User: A helix carries an aspartate amid hydrophobic side chains on coenzyme PQQ synthesis protein D (PqqD), from Pseudonocardiaceae. That protein is the target, and the binder is a nanobody.

Target sequence: MTLRPRTQVSMTRAEDGMVVLDERTGRYWQLNSTAAYVLERLTAGDTADQIAERIAASAGVDVADVRSDVDVFVGHLRSADLIAG

Starting nanobody: QVQLQESGGGLVQPGGSLRLSCAASGFSNIILRGRWYRQAPGEEREFVAFINRSGSTTNYADSVKGRFTISRDNGKNTLYLQMNSLKPEDTAVYFCVARFLFQGLSWGQGTQVTVSS

In silico complex, binder last:
């Protein structure tokens, strides 16, 4: 899975997460620290499985739950027209 | 930090209705599974209702079945509790509880529902 931000989208680190700006529409989205990490790793080419394994190990939770969360998040990003791939 | 904001509580007569709302702010704070709990004075918190992500699965405490309906609007990232045929025994602080994307459970601050004549 190779995802990339849409051309008009910029991403800026903030105190506890990330601000995603659609420069064409002027809309902003705030991502918490975990969501920001997931987006950055996905756009860097990490697989959803790799990301889920790291989060699950760090938080001591079921990897299958985190893996499902990644899929839901990607769906949300696509619905908001923030990513391509 | 994720915040859940409950609203819609108040004073109502027996037999009346109220609709509670629970909204989460923030794009990445997607409500995956939602619940309502309630706590009457001097009592422990009591499960009321559950809804899954799609809304296809709901569960209710026996004490509210047929009278309360949990629902959600995923476009607004909001949970609802429609409370009909209210009884004095339903008087309590009602709490929204949600499991968020990449996170565990979070509790709202609660909204008071009072059923009295």
């Amino acid at each position: 899975m190779t995802l990339r931000p849409r051309t008009q989208v910029s991403m800026t680190r903030a105190e506890d997460g990330m601000v995603v700006l659609d420069e064409r529409t002027g809309r902003y989205w705030q991502l918490n620290s975990t969501a920001a990490y997931v987006l950055e790793r996905l756009t860097a080419g990490d697989t959803a499985d790799q990301i889920a394994e790291r989060i699950a190990a760090s938080a001591g939770v079921d990897v299958a739950d985190v893996r499902s969360d990644v899929d839901v998040f990607v769906g949300h990003l696509r619905s908001a027209d923030l990513i391509a791939g | 930090q994720v915040q859940l904001q409950e609203s819609g509580g108040g004073l109502v007569q027996p037999g009346g209705s109220l609709r509670l709302s629970c909204a989460a702010s923030g794009f990445s704070n997607i409500i995956l599974r939602g619940r309502w709990y309630r706590q009457a004075p001097g009592e422990e918190r009591e499960f009321v209702a559950f809804i899954n992500r799609s809304g296809s699965t709901t569960n209710y405490a026996d004490s509210v079945k047929g009278r309360f309906t949990i629902s959600r609007d995923n476009g607004k990232n909001t949970l609802y509790l429609q409370m009909n045929s209210l009884k004095p025994e339903d008087t309590a602080v009602y709490f929204c509880v949600a499991r968020f994307l990449f996170q565990g459970l979070s509790w709202g601050q609660g909204t008071q529902v009072t059923v009295s004549s």

How does it sit?

Model: With sequential numbering along each chain, that aspartate is the target's Asp69. The nanobody's CDR3 loop meets its helix, CDR2 touches nearby, and CDR1 reaches a strand around the target's Leu31. Structures and outcomes here are all computed, with no experiment behind them. Each trial alters the nanobody and is compared with the reference, the best design so far.

User: Would I regret ordering Phe102→Ser, going by the predictions?

Model: Probably; predicted binding gets worse. In CDR3, Phe102 nestles among the target's Thr34, Ala35, Val38, Asp69, Val70 and Phe73. Small, polar serine likely leaves that pocket empty, and no reliable pose emerges.

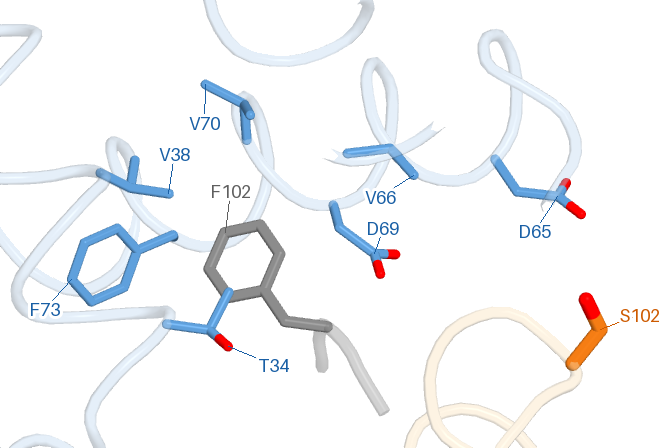
Phe102→Ser overlaid on the reference pose near the target's Val38, Asp69 and Phe73, with the old side chain gray, the new orange and target residues blue. In every panel, a dashed line is a polar contact in that particular model; the text follows the consensus of the predictions, so the two can differ.

User: True or false: Arg53→Asn is predicted to favor binding.

Model: False; it is expected to disfavor it. Arg53 in CDR2 rests against the target's Val72. Asparagine may offer too little nonpolar surface there, though the variant's placement is uncertain.

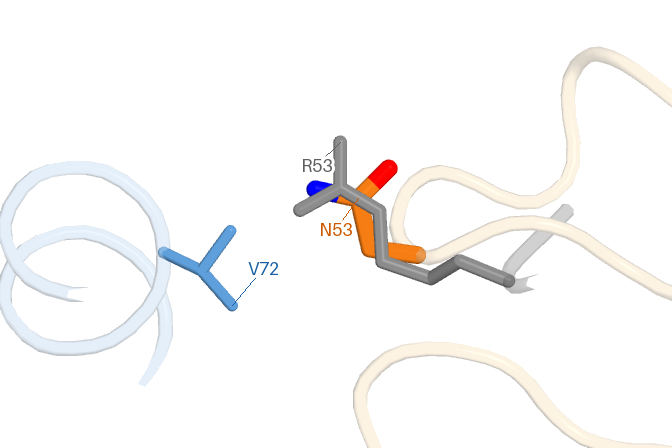
Arg53→Asn beside the target's Val72.

User: How would you describe the predicted impact of Ser28→Gly?

Model: Negative, most likely. Ser28 in CDR1 touches the target's Leu31 and hydrogen-bonds to its Asn32 backbone. Glycine removes the side chain and may loosen the loop; no dependable pose remains.

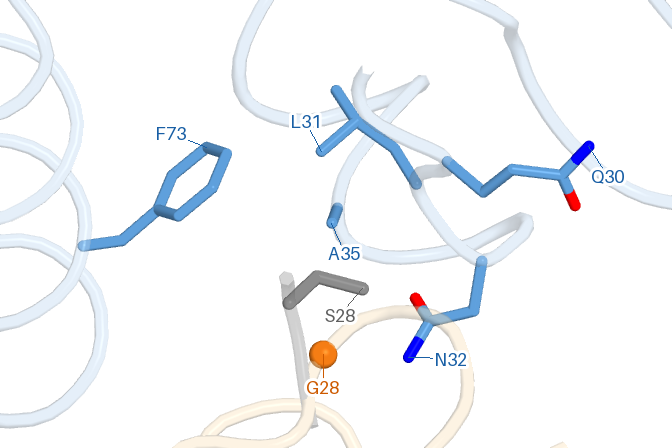
Ser28→Gly overlaid on the reference pose near the target's Leu31 and Asn32.

User: Would Leu101→Arg help or hurt?

Model: Hurt, by prediction. Leu101 in CDR3 lies against the target's Asp69, Val72 and Phe73. Arginine could in principle pair with the aspartate, but the patch is largely hydrophobic, which may explain why the variant finds no settled position.

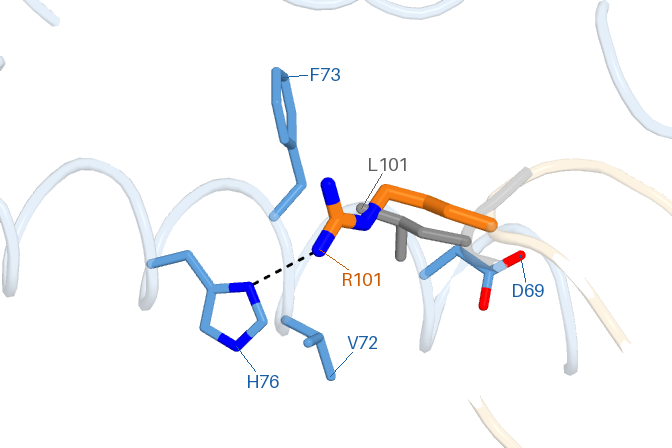
Leu101→Arg near the target's Asp69, Val72 and Phe73.

User: Is Ser28→Glu with Leu32→Gln and Phe102→Leu a predicted improvement?

Model: No, a step backward, without a trustworthy pose. The nanobody's Leu32, in CDR1, only grazes the target's Asp69 and Val72. Putting charge by the strand or shrinking the pocket residue could be costlier, but the swaps cannot be separated.

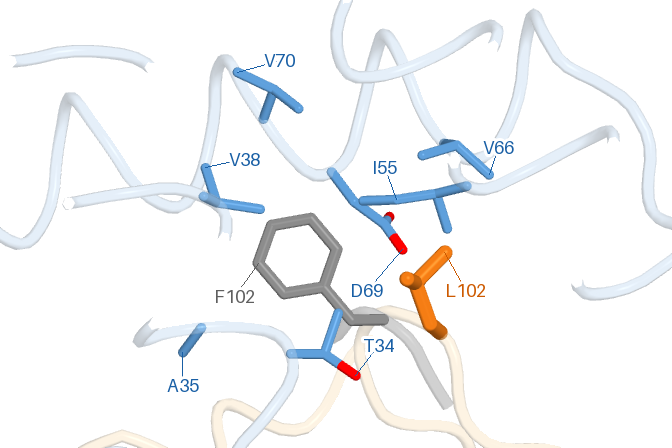
Phe102→Leu overlaid on the reference pose near the target's Ala35, Val38 and Val70.

User: Would I regret Ser28→Pro with Phe102→Trp?

Model: Probably; modelled binding worsens and the pose becomes uncertain. Proline cannot donate a hydrogen bond to the target's Asn32, and tryptophan may overfill the pocket. Either could be responsible.

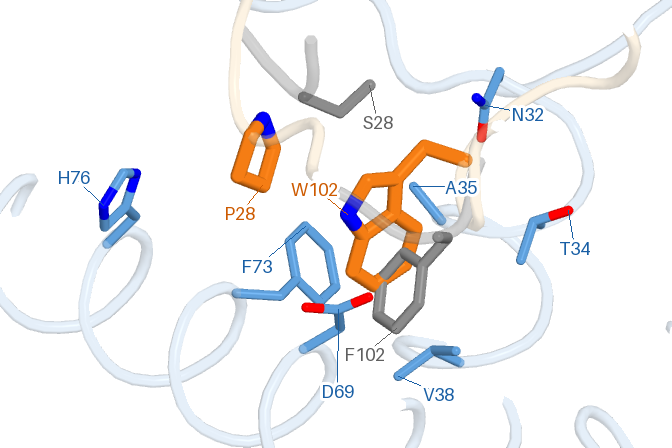
Phe102→Trp and Ser28→Pro near the target's Asn32, Val38 and Phe73.

User: True or false: Leu101→Gly with Phe102→Tyr should favor binding.

Model: False; the prediction is worse, with no convincing pose. Glycine gives up the side chain covering the target's Val72 and Phe73, while tyrosine brings a hydroxyl to a mostly nonpolar pocket. Both are plausible causes.

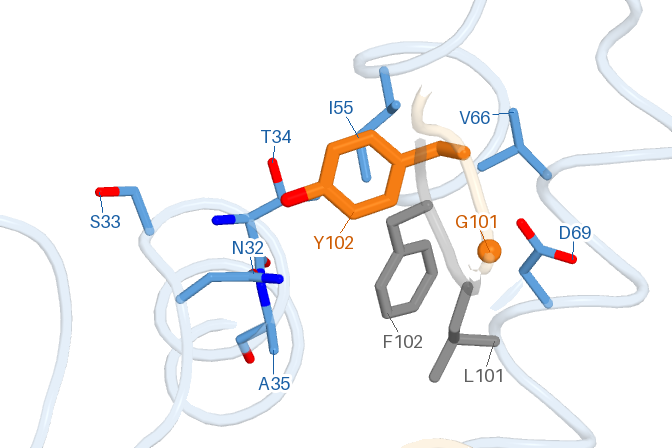
Phe102→Tyr and Leu101→Gly overlaid on the reference pose near the target's Thr34, Ala35 and Asp69.

User: What is the expected impact of Arg53→Leu?

Model: Negligible, most likely, so the reference stays. Leucine only brushes the target's Val72 and His76, and the nanobody's Ser28 loses its contacts with the strand. Arginine's charge seems dispensable here.

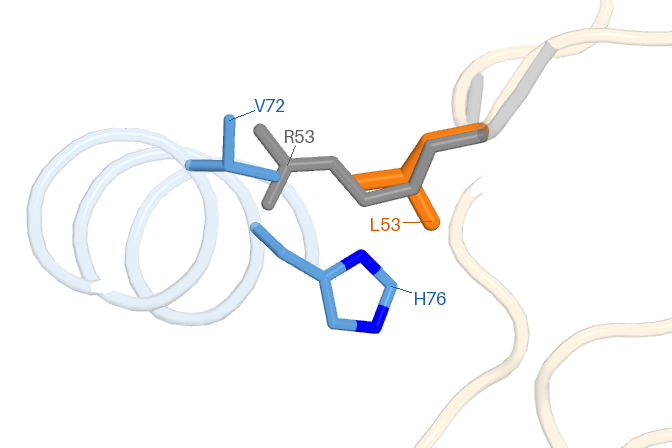
Arg53→Leu near the target's Val72 and His76, with the old binder overlaid on the new pose.

User: Would Leu32→Phe, Arg99→Phe and Leu101→Tyr together help or hurt?

Model: Hurt, the prediction says, leaving no clear pose. Arg99 in CDR3 forms a salt bridge with the target's Asp69, which phenylalanine cannot replace. Three new rings might also crowd the helix.

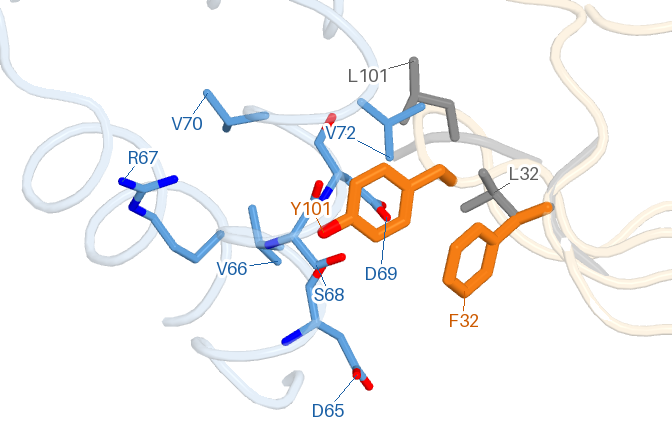
Leu101→Tyr and Leu32→Phe overlaid on the reference pose near the target's Asp69 and Val72.

User: Is Phe27→Leu with Arg99→His predicted to improve on the reference?

Model: No, it falls behind and lacks a credible pose. Phe27 in CDR1 spreads across the target's Trp29, Leu31, His76, Leu77, Ala80 and Leu82. Leucine is smaller, and short, mostly neutral histidine is a poor salt-bridge partner, so either swap might matter.

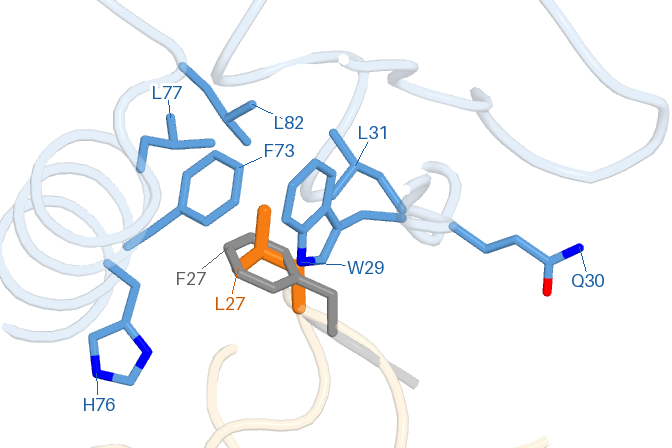
Phe27→Leu near the target's Trp29, Leu31 and Leu77.

User: Would I regret Ser28→Thr with Gly104→Pro?

Model: No, predicted binding improves, and this becomes the reference. Thr28 keeps touching the target's Leu31, though without serine's hydrogen bond. Pro104 meets the target's Val61, where glycine had no steady contact, and may stiffen CDR3.

The nanobody's Arg33 gains a salt bridge to the target's Asp65, and Phe102 reaches its Val66. Meanwhile, Phe27 leaves the target's Ala80, and the nanobody's Asn29 loses a hydrogen bond to the target's Asn32. Neither swap can take sole credit.

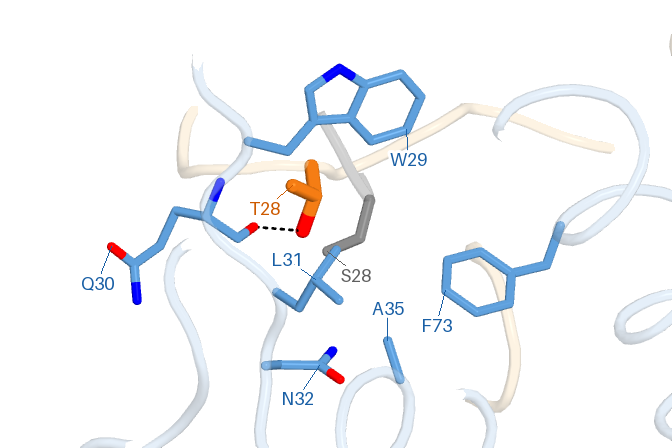
Ser28→Thr near the target's Leu31, Asn32 and Ala35.

User: True or false: Leu32→Ile is expected to favor binding.

Model: True, by a large margin, and it joins the reference. Where leucine skimmed the target's Asp69 and Val72, isoleucine sits firmly against Val72. The nanobody's Phe27 also gains a backbone hydrogen bond to the target's His76. Branching closer to the backbone probably fits this surface better.

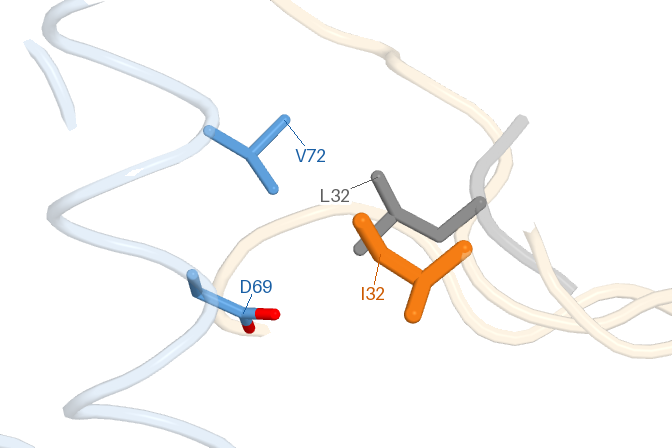
Leu32→Ile beside the target's Asp69 and Val72.

User: How would you describe the modelled impact of Arg53→Tyr?

Model: Negative, most likely. Arginine now hardly touches the target's Val72, whereas tyrosine leans on it and hydrogen-bonds to its His76. The nanobody's Phe27 gains contact with the target's Leu77 but loses its own bond to His76. That trade does not clearly explain the decline.

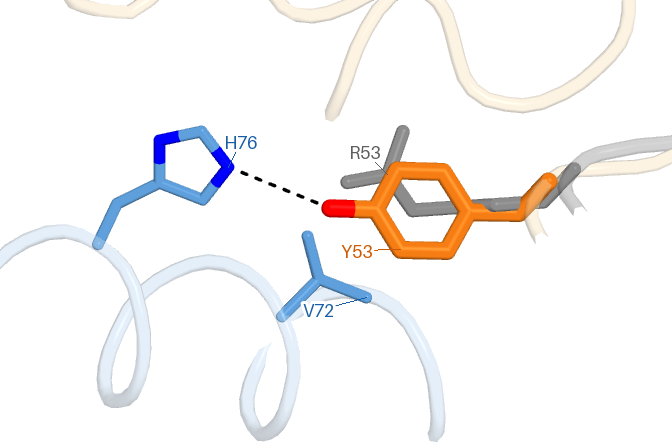
Arg53→Tyr beside the target's Val72 and His76.

User: Would Ser56→Gly help or hurt?

Model: Neither, really, in the prediction. Neither residue at this CDR2 position holds a steady target contact, and the reference stays.

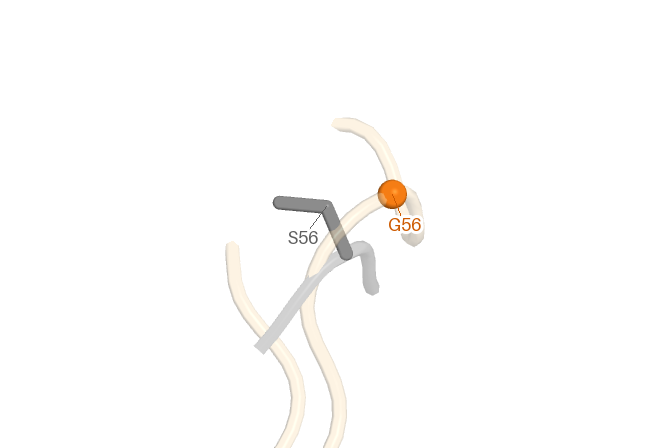
Ser56→Gly, with no target residue close enough to draw.

User: Is Arg53→Tyr with Ser56→Gly and Phe100→Leu a predicted improvement?

Model: Yes, and all three enter the reference. Tyr53 again engages the target's Val72 and His76, while Phe27 loses its bond to His76. Gly56 stays clear, and Leu100 in CDR3 just skims the target's Asp69, as phenylalanine does.

Tyrosine alone fares worse and glycine alone is neutral, so the gain may come from Leu100 or from the combination. The contacts do not settle it.

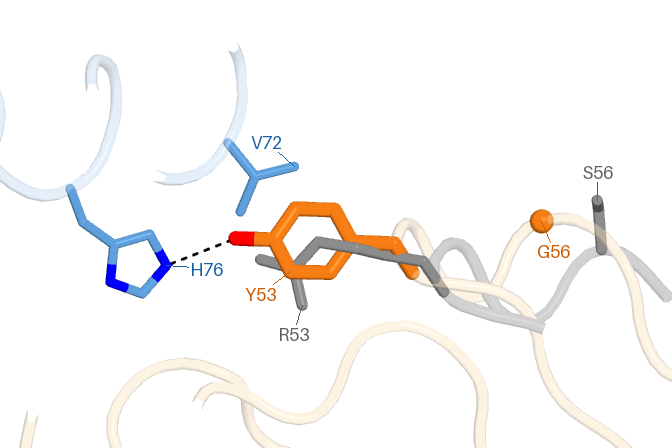
Arg53→Tyr and Ser56→Gly, with the target's Val72 and His76.

User: Would I regret Thr28→His with Tyr53→Ala?

Model: Probably; predicted binding gets far worse. In this reference, Thr28 touches the target's Leu31 and Ala35 and hydrogen-bonds to both the backbone and side chain of its Asn32. Histidine makes only a bond to the target's Gln30 backbone. Alanine gives up tyrosine's contacts with the target's Val72 and His76, so both losses may contribute.

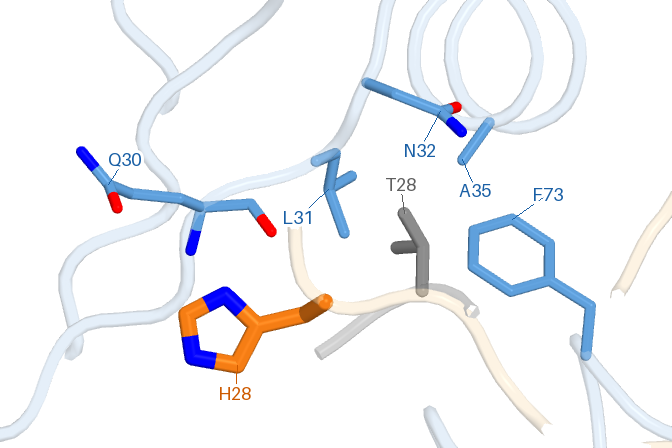
Thr28→His near the target's Gln30, Leu31 and Asn32.

User: True or false: Arg99→Phe with Leu101→Asn should favor binding.

Model: False; the prediction is far worse, with no reliable pose. Arg99 now bridges the target's Asp65 and Asp69, and Leu101 covers its Val72 and Phe73. The swaps put a hydrophobic ring by the acids and a polar amide by the hydrophobic patch, probably mismatching both.

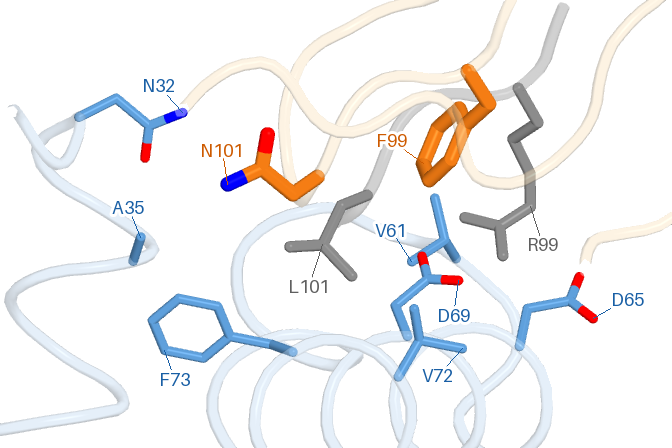
Arg99→Phe and Leu101→Asn near the target's Asp65, Asp69, Val72 and Phe73.

User: Which design is best overall, and what does this target want?

Model: The best carries Ser28→Thr, Leu32→Ile, Arg53→Tyr, Ser56→Gly, Phe100→Leu and Gly104→Pro. It is predicted to be far better than the start, with a confidently modelled interface.

Final nanobody: QVQLQESGGGLVQPGGSLRLSCAASGFTNIIIRGRWYRQAPGEEREFVAFINYSGGTTNYADSVKGRFTISRDNGKNTLYLQMNSLKPEDTAVYFCVARLLFQPLSWGQGTQVTVSS

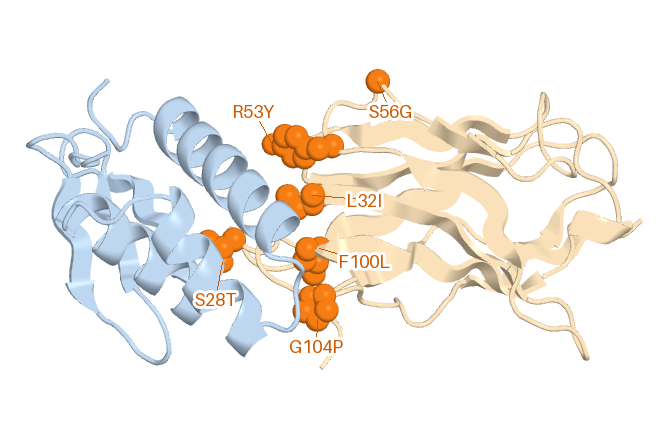
The final complex, with the target pale blue, the binder pale orange and side chains that differ from the start as orange spheres.

Along the target's helices, the predictions favor hydrophobic side chains of the right shape: the nanobody's Phe102 in the pocket by Val38 and Phe73, its Leu101 over Val72 and Phe73, and its Ile32 against Val72. They also favor positive charge beside that patch, with the nanobody's Arg99 pairing with Asp65 and Asp69, and its Arg33 with Asp65.

At the target's strand, they favor the nanobody's Phe27 against Trp29 and Leu31, and a small hydroxyl-bearing residue such as Thr28 by Asn32. The nanobody's Ile30 and Tyr53 meet the target's His76, though tyrosine comes out ahead only with its companion swaps.

They argue against serine at nanobody position 102, arginine at 101, glycine at 28 and asparagine at 53. Replacing Phe27 or Arg99, or putting bulk at 28, also looks risky, though that evidence comes only from combined swaps.